The starting design is a 78-residue minibinder that lays its third and fourth helices against a mostly helical surface of an antitermination protein from Enterobacteriaceae. Every effect on binding described here, like every structure, is computed rather than measured.

Target sequence: MLLGYFKIENKKQMDSNVDICDILDDWGAWVVAGNSSIDWQEIADKYKNVVPHGKKSRRQCSNDEGRIIDISILMLERYKQQEYELIVAHFVIGLSLRAIAKQQGCSDGTIRKRLQKALGFLTGYIAITS

Starting design: SKAEEGLKLVERAFKAKSKEEKVKLGEEIREILIELRHLFGEYGEELIEEEGFEKMSDKEFKKWLRIVREILKLAKSQ

Predicted starting complex, target first:
């Protein structure tokens, strides 16, 4: 079992050989399937009139991986509310970054910069999952 | 187990109605996190650090509880 306390020691592995976006895609599918402890209904309501990308069947992470990632996401929610909303809207709900930017009334560049900050934060907390 | 004790305290803390009860339960939960800190690394250290529960809004307290609940579930599974 991989524990969250590997955060510092595993950070470099995530930077070079693992795409954090792929990890979050798998996590998002796991969340949509109803396995997560994340309460994302408020964000889903905010974006209920925005059409998703149409992505469908996606590989899910394991329950152990999902629980570890959930902890990191909850940390993001506590400290970085706008970044948390972006992660949920993009990876759980499946909205394009452009659609999110349009809904928020900001530029694509602003959303992409916010995404990079969120990914950096999460990389610092997420343990290697297998 | 300590993780199970913590989870019961977390459930009670979600239902707490007075500030005094929230502070008391928050402190009890913090003591459990201290006992379990060897399992959590820097996740636990950030949650153990001394924020005054008295100064937390309901929303902040519930966010803290949600994180603690997931950490305690992970500890219980060991």
């Amino acid at each position: 079992m991989l524990l969250g306390y590997f955060k510092i020691e595993n950070k470099k592995q995530m930077d070079s050989n693992v795409d954090i976006c792929d990890i979050l895609d798998d996590w998002g599918a796991w969340v949509v399937a109803g396995n997560s402890s994340i309460d994302w209904q408020e964000i889903a309501d905010k974006y209920k009139n925005v059409v998703p990308h149409g992505k469908k069947s996606r590989r899910q992470c394991s329950n152990d991986e999902g629980r570890i990632i959930d902890i990191s996401i909850l940390m993001l929610e506590r400290y970085k509310q706008q970044e948390y909303e972006l992660i949920v809207a993009h990876f759980v709900i499946g909205l394009s970054l452009r659609a999110i930017a349009k809904q928020q009334g900001c530029s694509d560049g602003t959303i992409r910069k916010r995404l990079q900050k969120a990914l950096g934060f999460l990389t610092g907390y997420i343990a290697i999952t297998s | 187990s300590k993780a199970e004790e913590g989870l019961k305290l977390v459930e009670r803390a979600f239902k707490a109605k007075s500030k005094e009860e929230k502070v008391k339960l928050g402190e009890e939960i913090r003591e459990i996190l201290i006992e379990l800190r060897h399992l959590f690394g820097e996740y636990g250290e950030e949650l153990i650090e001394e924020e005054g529960f008295e100064k937390m809004s309901d929303k902040e307290f519930k966010k803290w509880l949600r994180i603690v609940r997931e950490i305690l579930k992970l500890a219980k599974s060991q």

From helix 3, the binder's Y43 rests against target I71, M75 and Y125 and hydrogen-bonds to target S72, while L47 meets target M75. From helix 4, I67 covers target L74, M75 and R78, and E70, I71 and L74 gather around target I71. At the polar rim, the binder's E70 hydrogen-bonds to target S37, and its K63 and R66 meet target E77, the arginine through a salt bridge.

Each variant is built on the baseline, the best design so far, and compared with it. Target residues are always labelled as such, and all others belong to the binder.

L39M/R66K/E70R changes a helix 2 leucine that grazes target L3, along with the partners of target E77 and S37. Predicted binding strength seems far lower than for the baseline, and no reliable pose emerges. Lysine may reach target E77 less well, and reversing the charge at 70 may disturb the rim, but the edits cannot be separated.

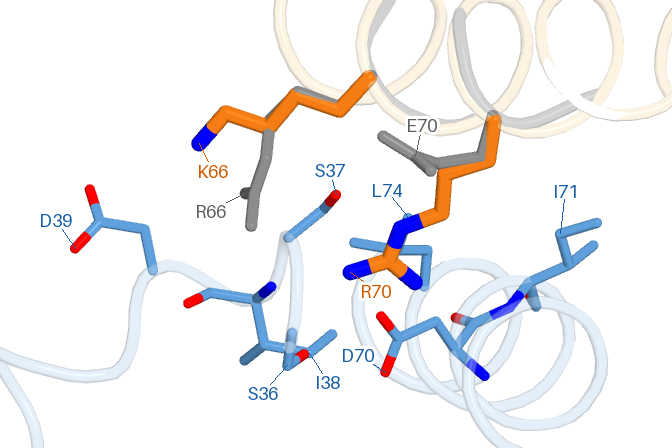
E70R and R66K are laid onto the earlier pose near target S37, D39 and I71, with old side chains gray, new ones orange and target residues blue. These views use one predicted model apiece and draw its polar contacts as dashes; some don't hold up in repeat predictions, and the text doesn't count them.

F40K/I67L replaces a helix 2 phenylalanine with no lasting target contact and the isoleucine over target L74, M75 and R78. The variant looks like a worse binder in the prediction, and its placement is uncertain. A charge at 40 could unsettle the binder's fold, or leucine's different branching could fit poorly at 67.

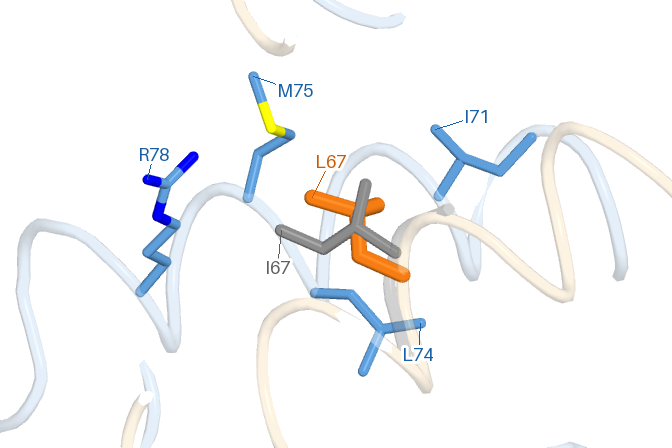
I67L is shown with target L74, M75 and R78.

G26A/E46D/I71V alters a helix 2 glycine outside the interface, a helix 3 glutamate that brushes target M75, Y79 and Y125, and the isoleucine facing target I71. After these edits, the binder is expected to gain affinity, and it becomes the baseline. D46 now hydrogen-bonds to target Y125, and V71 keeps the hydrophobic contact. The shorter acid may hold its carboxylate in a better position, while alanine may steady helix 2.

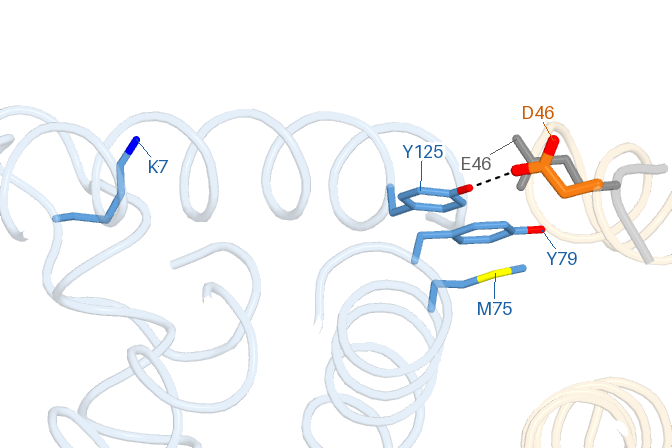
E46D is shown with target M75, Y79 and Y125.

Y43E/R66E puts acids in place of the tyrosine lying across target I71, M75, Y125 and T129 and the arginine paired with target E77. Computed binding strength seems lower than for the baseline, with no dependable pose. Either edit could be responsible, since one brings charge to a hydrophobic patch and the other sets acid against acid.

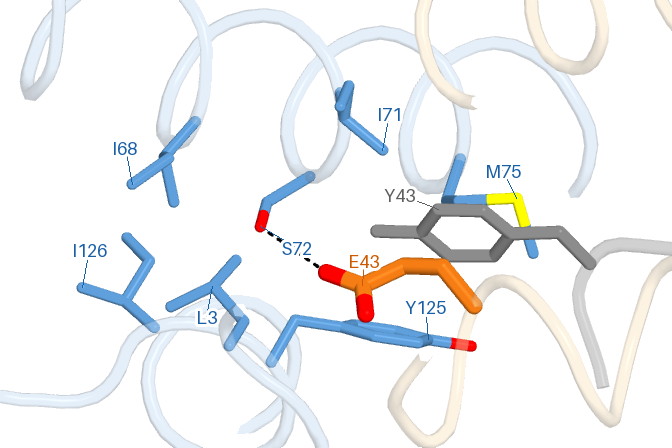
Y43E is shown with target I71, M75 and Y125.

I32V/D46N/G52K changes the aspartate bonded to target Y125, plus helix 2 and loop residues that make no regular contact. As modelled, the variant looks like a much worse binder and cannot be placed with confidence. Asparagine is a weaker hydrogen-bond acceptor than aspartate, which may matter here, although the other edits could disturb the fold.

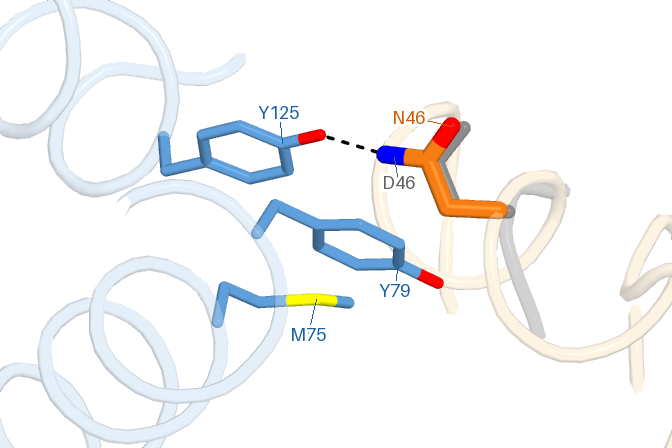
D46N is shown with target M75, Y79 and Y125.

E50L/K63R edits a loop glutamate salt-bridged to target R78 and a lysine that lies against the same arginine and hydrogen-bonds to target Q81. The binder is predicted to suffer a large loss in affinity, and its pose is unresolved. Leucine cannot form the salt bridge, and a bulkier cation at 63 may sit badly beside target R78. Neither effect is isolated.

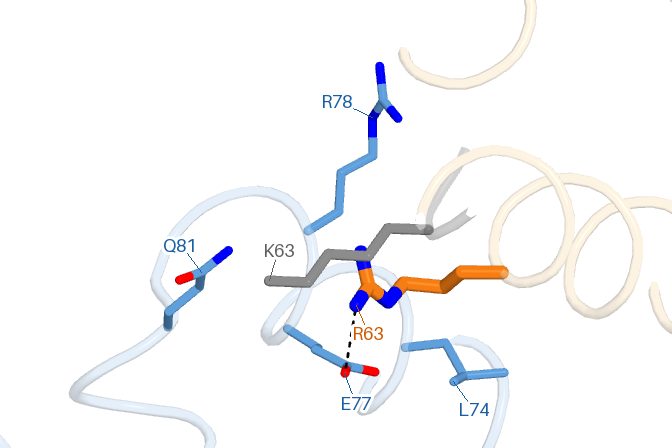
K63R is shown with target E77, R78 and Q81.

F40L/F61L/L72F exchanges hydrophobic residues in helices 2 and 4, none in sustained contact with the target. Predicted binding strength seems higher, and the edits are carried forward. L40 skims target L3 and G4. Elsewhere, Y43, D46 and V71 gain contact with target S72, Y125 and L3 respectively, while L74 leaves target I71. Repacking within the binder may adjust how its helices present these side chains.

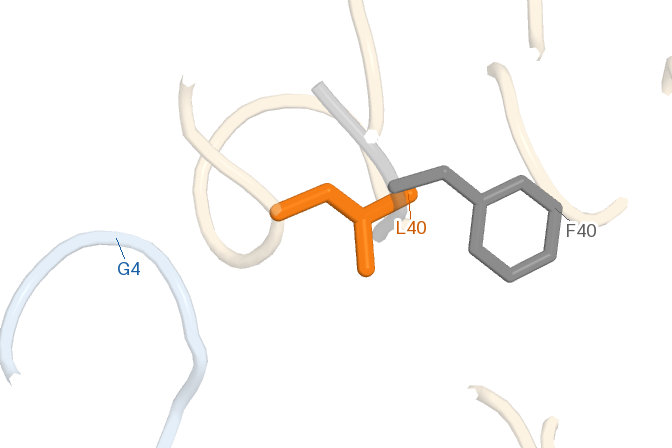
F40L is shown with target G4.

L40I/R66F/L74A changes that new leucine, an arginine now only loosely near target E77 and the S37 loop, and the leucine against target L3 and I68. The variant looks like a far worse binder in the calculation, which finds no trustworthy pose. Plausibly, alanine leaves a hydrophobic gap at 74, or phenylalanine is ill suited to the acidic surroundings of 66.

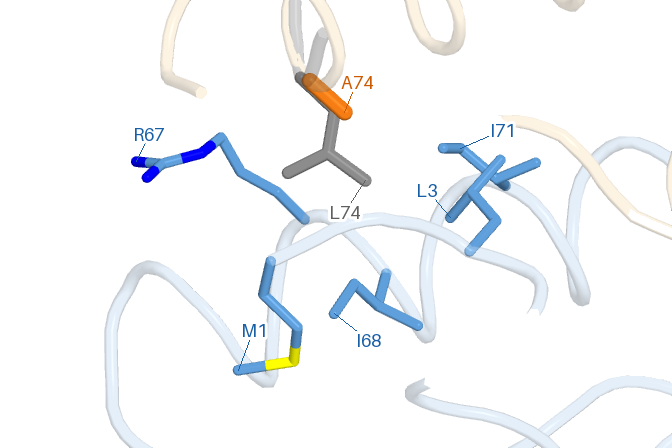
L74A is laid onto the earlier pose near target L3, R67 and I68.

G41Q/E70W replaces a loop glycine without a regular target partner and the glutamate resting on target I71. A steep loss in affinity is expected, and no clear binding arrangement is found. Tryptophan may be too large for the space at 70, and the loop may need glycine's backbone freedom.

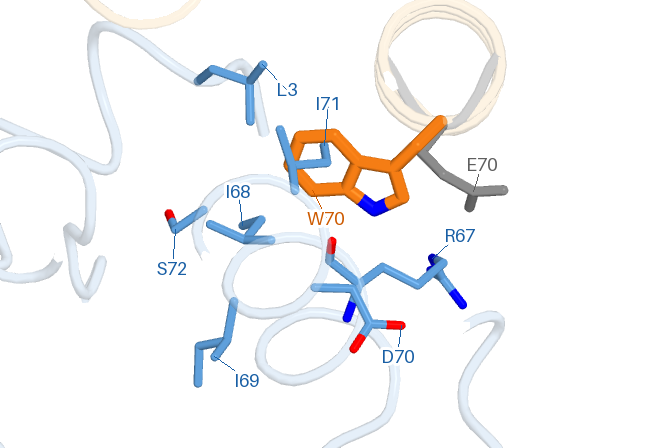
E70W is laid onto the earlier pose near target R67, D70 and I71.

Y43F/E50G removes the hydroxyl that hydrogen-bonds to target S72 and the backbone of target Y125, together with the salt bridge to target R78. Computed binding strength seems level with the baseline, which is retained. F43 still covers target I71, M75 and Y125, while G50 makes no persistent contact. The ring therefore appears to matter more than its hydroxyl. The salt bridge also seems dispensable, so its loss alone is unlikely to explain the E50L/K63R result.

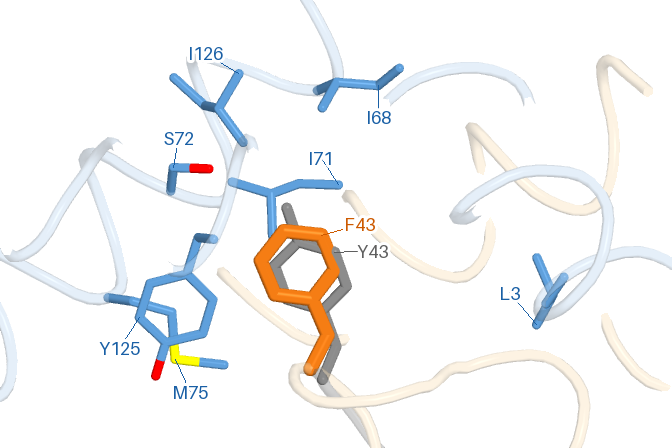
Y43F is shown with target I71, S72, M75 and Y125.

D46H/A75K changes the aspartate bonded to target Y125 and a helix 4 alanine outside the interface. The modelled variant looks like a much worse binder. The pose shifts: H46 moves against target M75 and Y79, and both its backbone and E50 hydrogen-bond to that tyrosine. V71 and L74 lose target L3, and K75 finds no partner. The new bonds apparently fail to make up for the displaced interface.

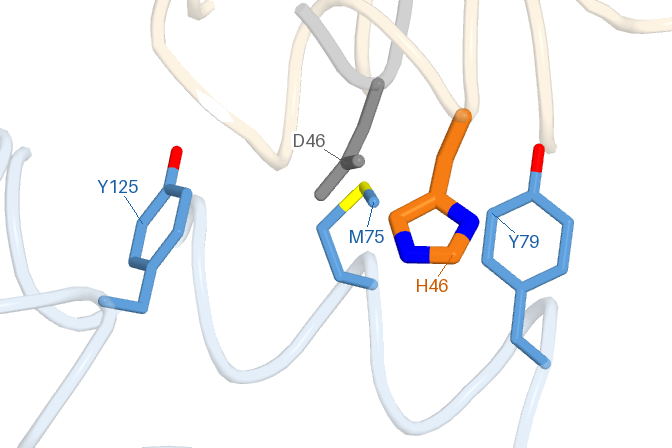
D46H is shown with target M75, Y79 and Y125.

L39S/E42F replaces a leucine touching target L2 and a helix 3 glutamate that lies against target Y125 and forms a salt bridge with target K7. After these edits, predicted affinity falls. S39 hardly reaches target L2, and F42 keeps only target Y125. Y43 also loses contact with target S72, and V71 with target L3. A looser hold on the target's N-terminal segment may contribute.

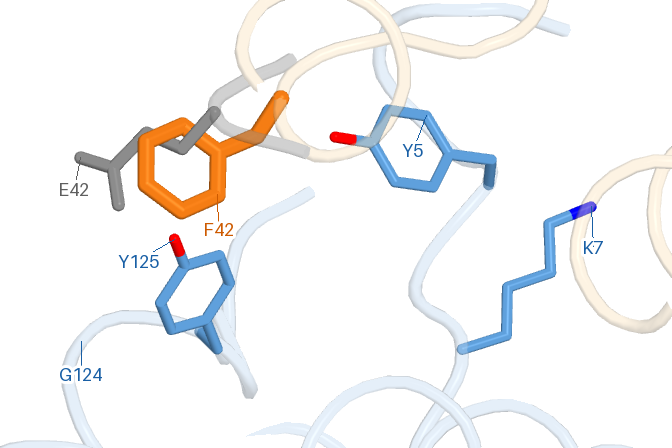
E42F is shown with target K7 and Y125.

I67A/E70A trims the helix 4 residues that cover target L74, M75 and R78 and target I71, respectively. Predicted binding strength seems higher, and this becomes the baseline. Both alanines touch the target only lightly, but K63 gains contact with target R78, R69 hydrogen-bonds to the backbone of target S37, and L74 returns to target I71. Y43, D46 and V71 give up their packing with target S72, Y125 and L3. Small side chains may let helix 4 settle more favorably, consistent with the losses in variants carrying leucine at 67 or arginine or tryptophan at 70.

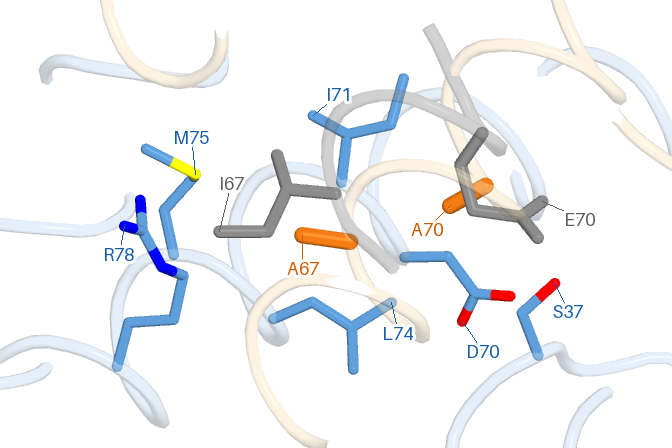
I67A and E70A are shown with target I71, L74, M75 and R78.

E42S/V68A shortens the glutamate, now against target I128, and a helix 4 valine with no stable target contact. The variant looks like a better binder in the prediction and is kept. S42 meets target T129, and Y43 adds target I68, while A68 remains out of contact. A compact residue at 42 may help seat helix 3, though the alanine could act through the fold.

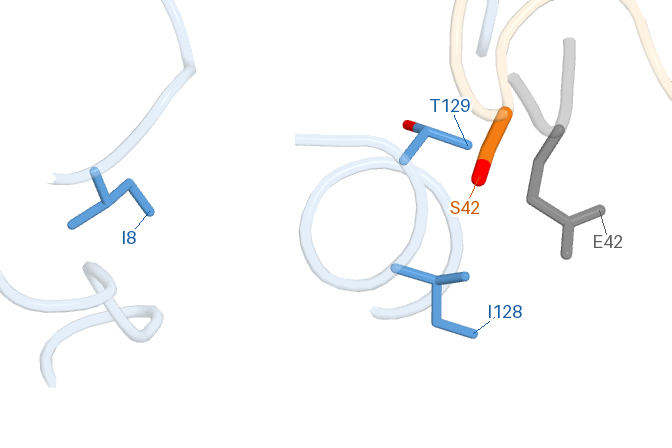
E42S is shown with target I128 and T129.

V71W/L74M changes the valine facing target I71 and the leucine among target R67, I68 and I71. Affinity is expected to drop sharply, and the binder has no well-defined position. A site that accepts isoleucine or valine may lack room for tryptophan, and flexible methionine may fill the neighboring space less well than leucine.

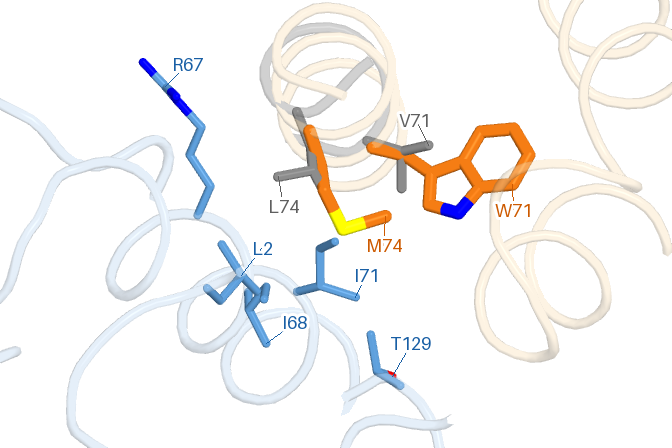
V71W and L74M are shown with target R67, I68 and I71.

K63E/R66Y/K73Q removes three positive charges from helix 4. K63 meets target E77, R78 and Q81, R66 touches target D39 and pairs with target E77, and K73 brushes target S37 and R67. Computed binding strength seems far lower, and the pose is indeterminate. The likeliest cause is that target E77 loses both cationic neighbors and faces an acid instead.

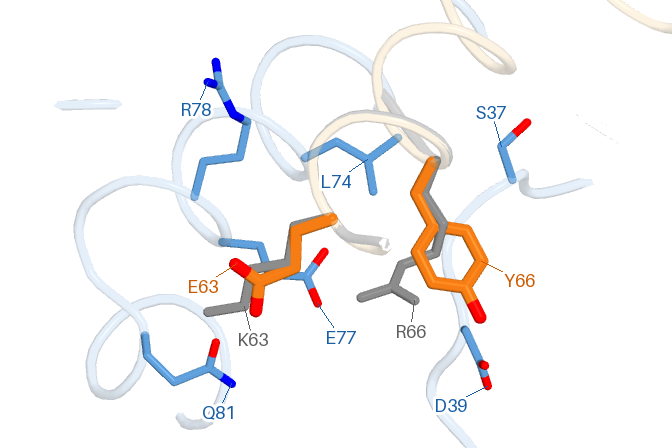
K63E and R66Y are laid onto the earlier pose near target D39, E77 and Q81.

G44V/G52D/K73T replaces two glycines without regular target contacts, in helix 3 and the following loop, and that same lightly engaged K73. As modelled, the variant looks like a better binder, and it becomes the baseline. T73 settles against target R67, and A70 against target I71. R66 leaves target D39, meets target L74 and hydrogen-bonds to target Y84. Removing a positive charge beside target R67 may help, though K73Q did not rescue the preceding variant. V44 and D52 stay out of contact and may instead stiffen the binder.

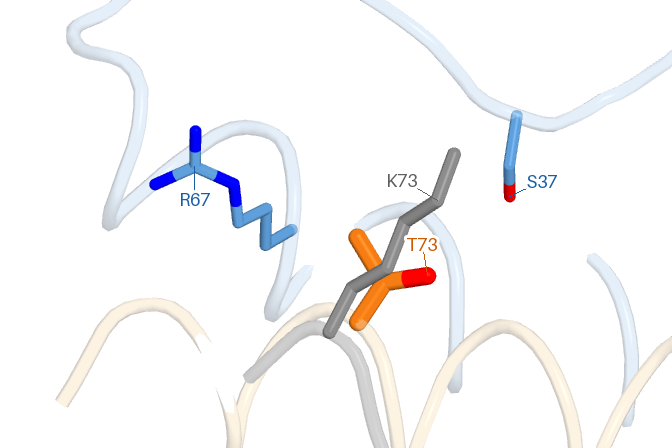
K73T is shown with target S37 and R67.

L39M/L47Y/R69I edits a leucine now outside the interface, the leucine against target M75 and R78, and the arginine bonded to the backbone of target S37. A large loss in affinity is predicted, with no convincing pose. Tyrosine may crowd position 47, and isoleucine's side chain cannot donate the hydrogen bond, but their shares are unknown.

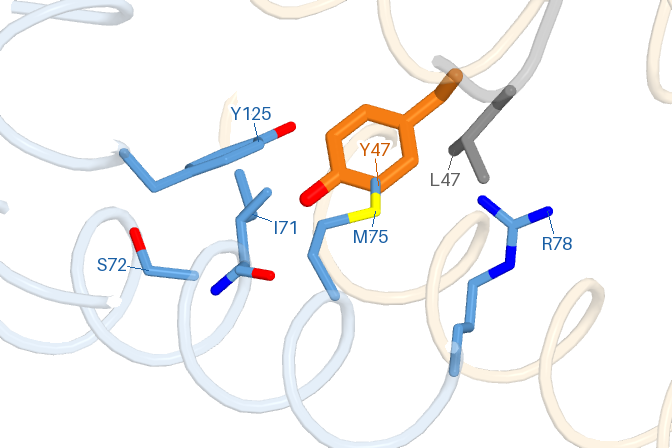
L47Y is laid onto the earlier pose near target M75, R78 and Y125.

The best design overall carries G26A/F40L/E42S/G44V/E46D/G52D/F61L/I67A/V68A/E70A/I71V/L72F/K73T. It is predicted to bind far better than the start, and its interface is modelled with confidence.

Final design: SKAEEGLKLVERAFKAKSKEEKVKLAEEIREILIELRHLLGSYVEDLIEEEDFEKMSDKELKKWLRAARAVFTLAKSQ

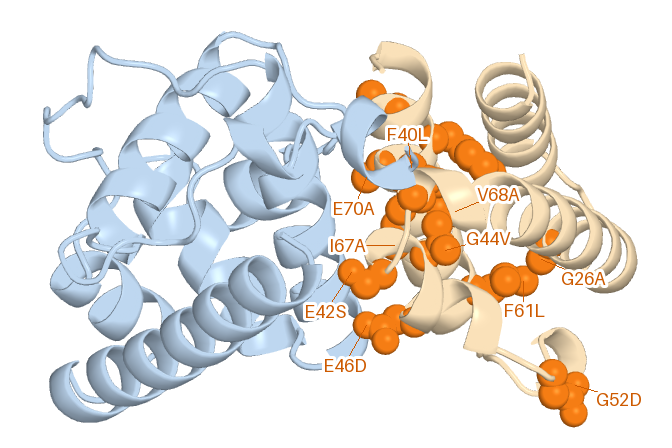
The whole final complex is shown with the target pale blue, the binder pale orange and side chains that differ from the start as orange spheres.

Against this target, the predictions favor a close hydrophobic fit over target I68, I71 and M75. The binder supplies an aromatic ring at 43, leucines at 47 and 74, and valine at 71, with alanines at 67 and 70 apparently leaving room for the helices to meet. Small polar residues suit the edges: serine at 42 by target T129, and threonine at 73 and serine at 77 by target R67.

Around that core, the predictions favor aspartate at 46 for target Y125, lysine at 63 and arginine at 66 for the rim formed by target E77, Q81 and Y84, and arginine at 69 for the backbone of target S37. The Y43 hydroxyl and the E50 salt bridge appear less important. Choices to avoid include bulky replacements at 47, 70 and 71, an acid at 43, shrinking L74, exchanging D46 for asparagine or histidine, and removing the positive charges facing target E77. Because every variant combines edits, these preferences are inferences from groups of changes.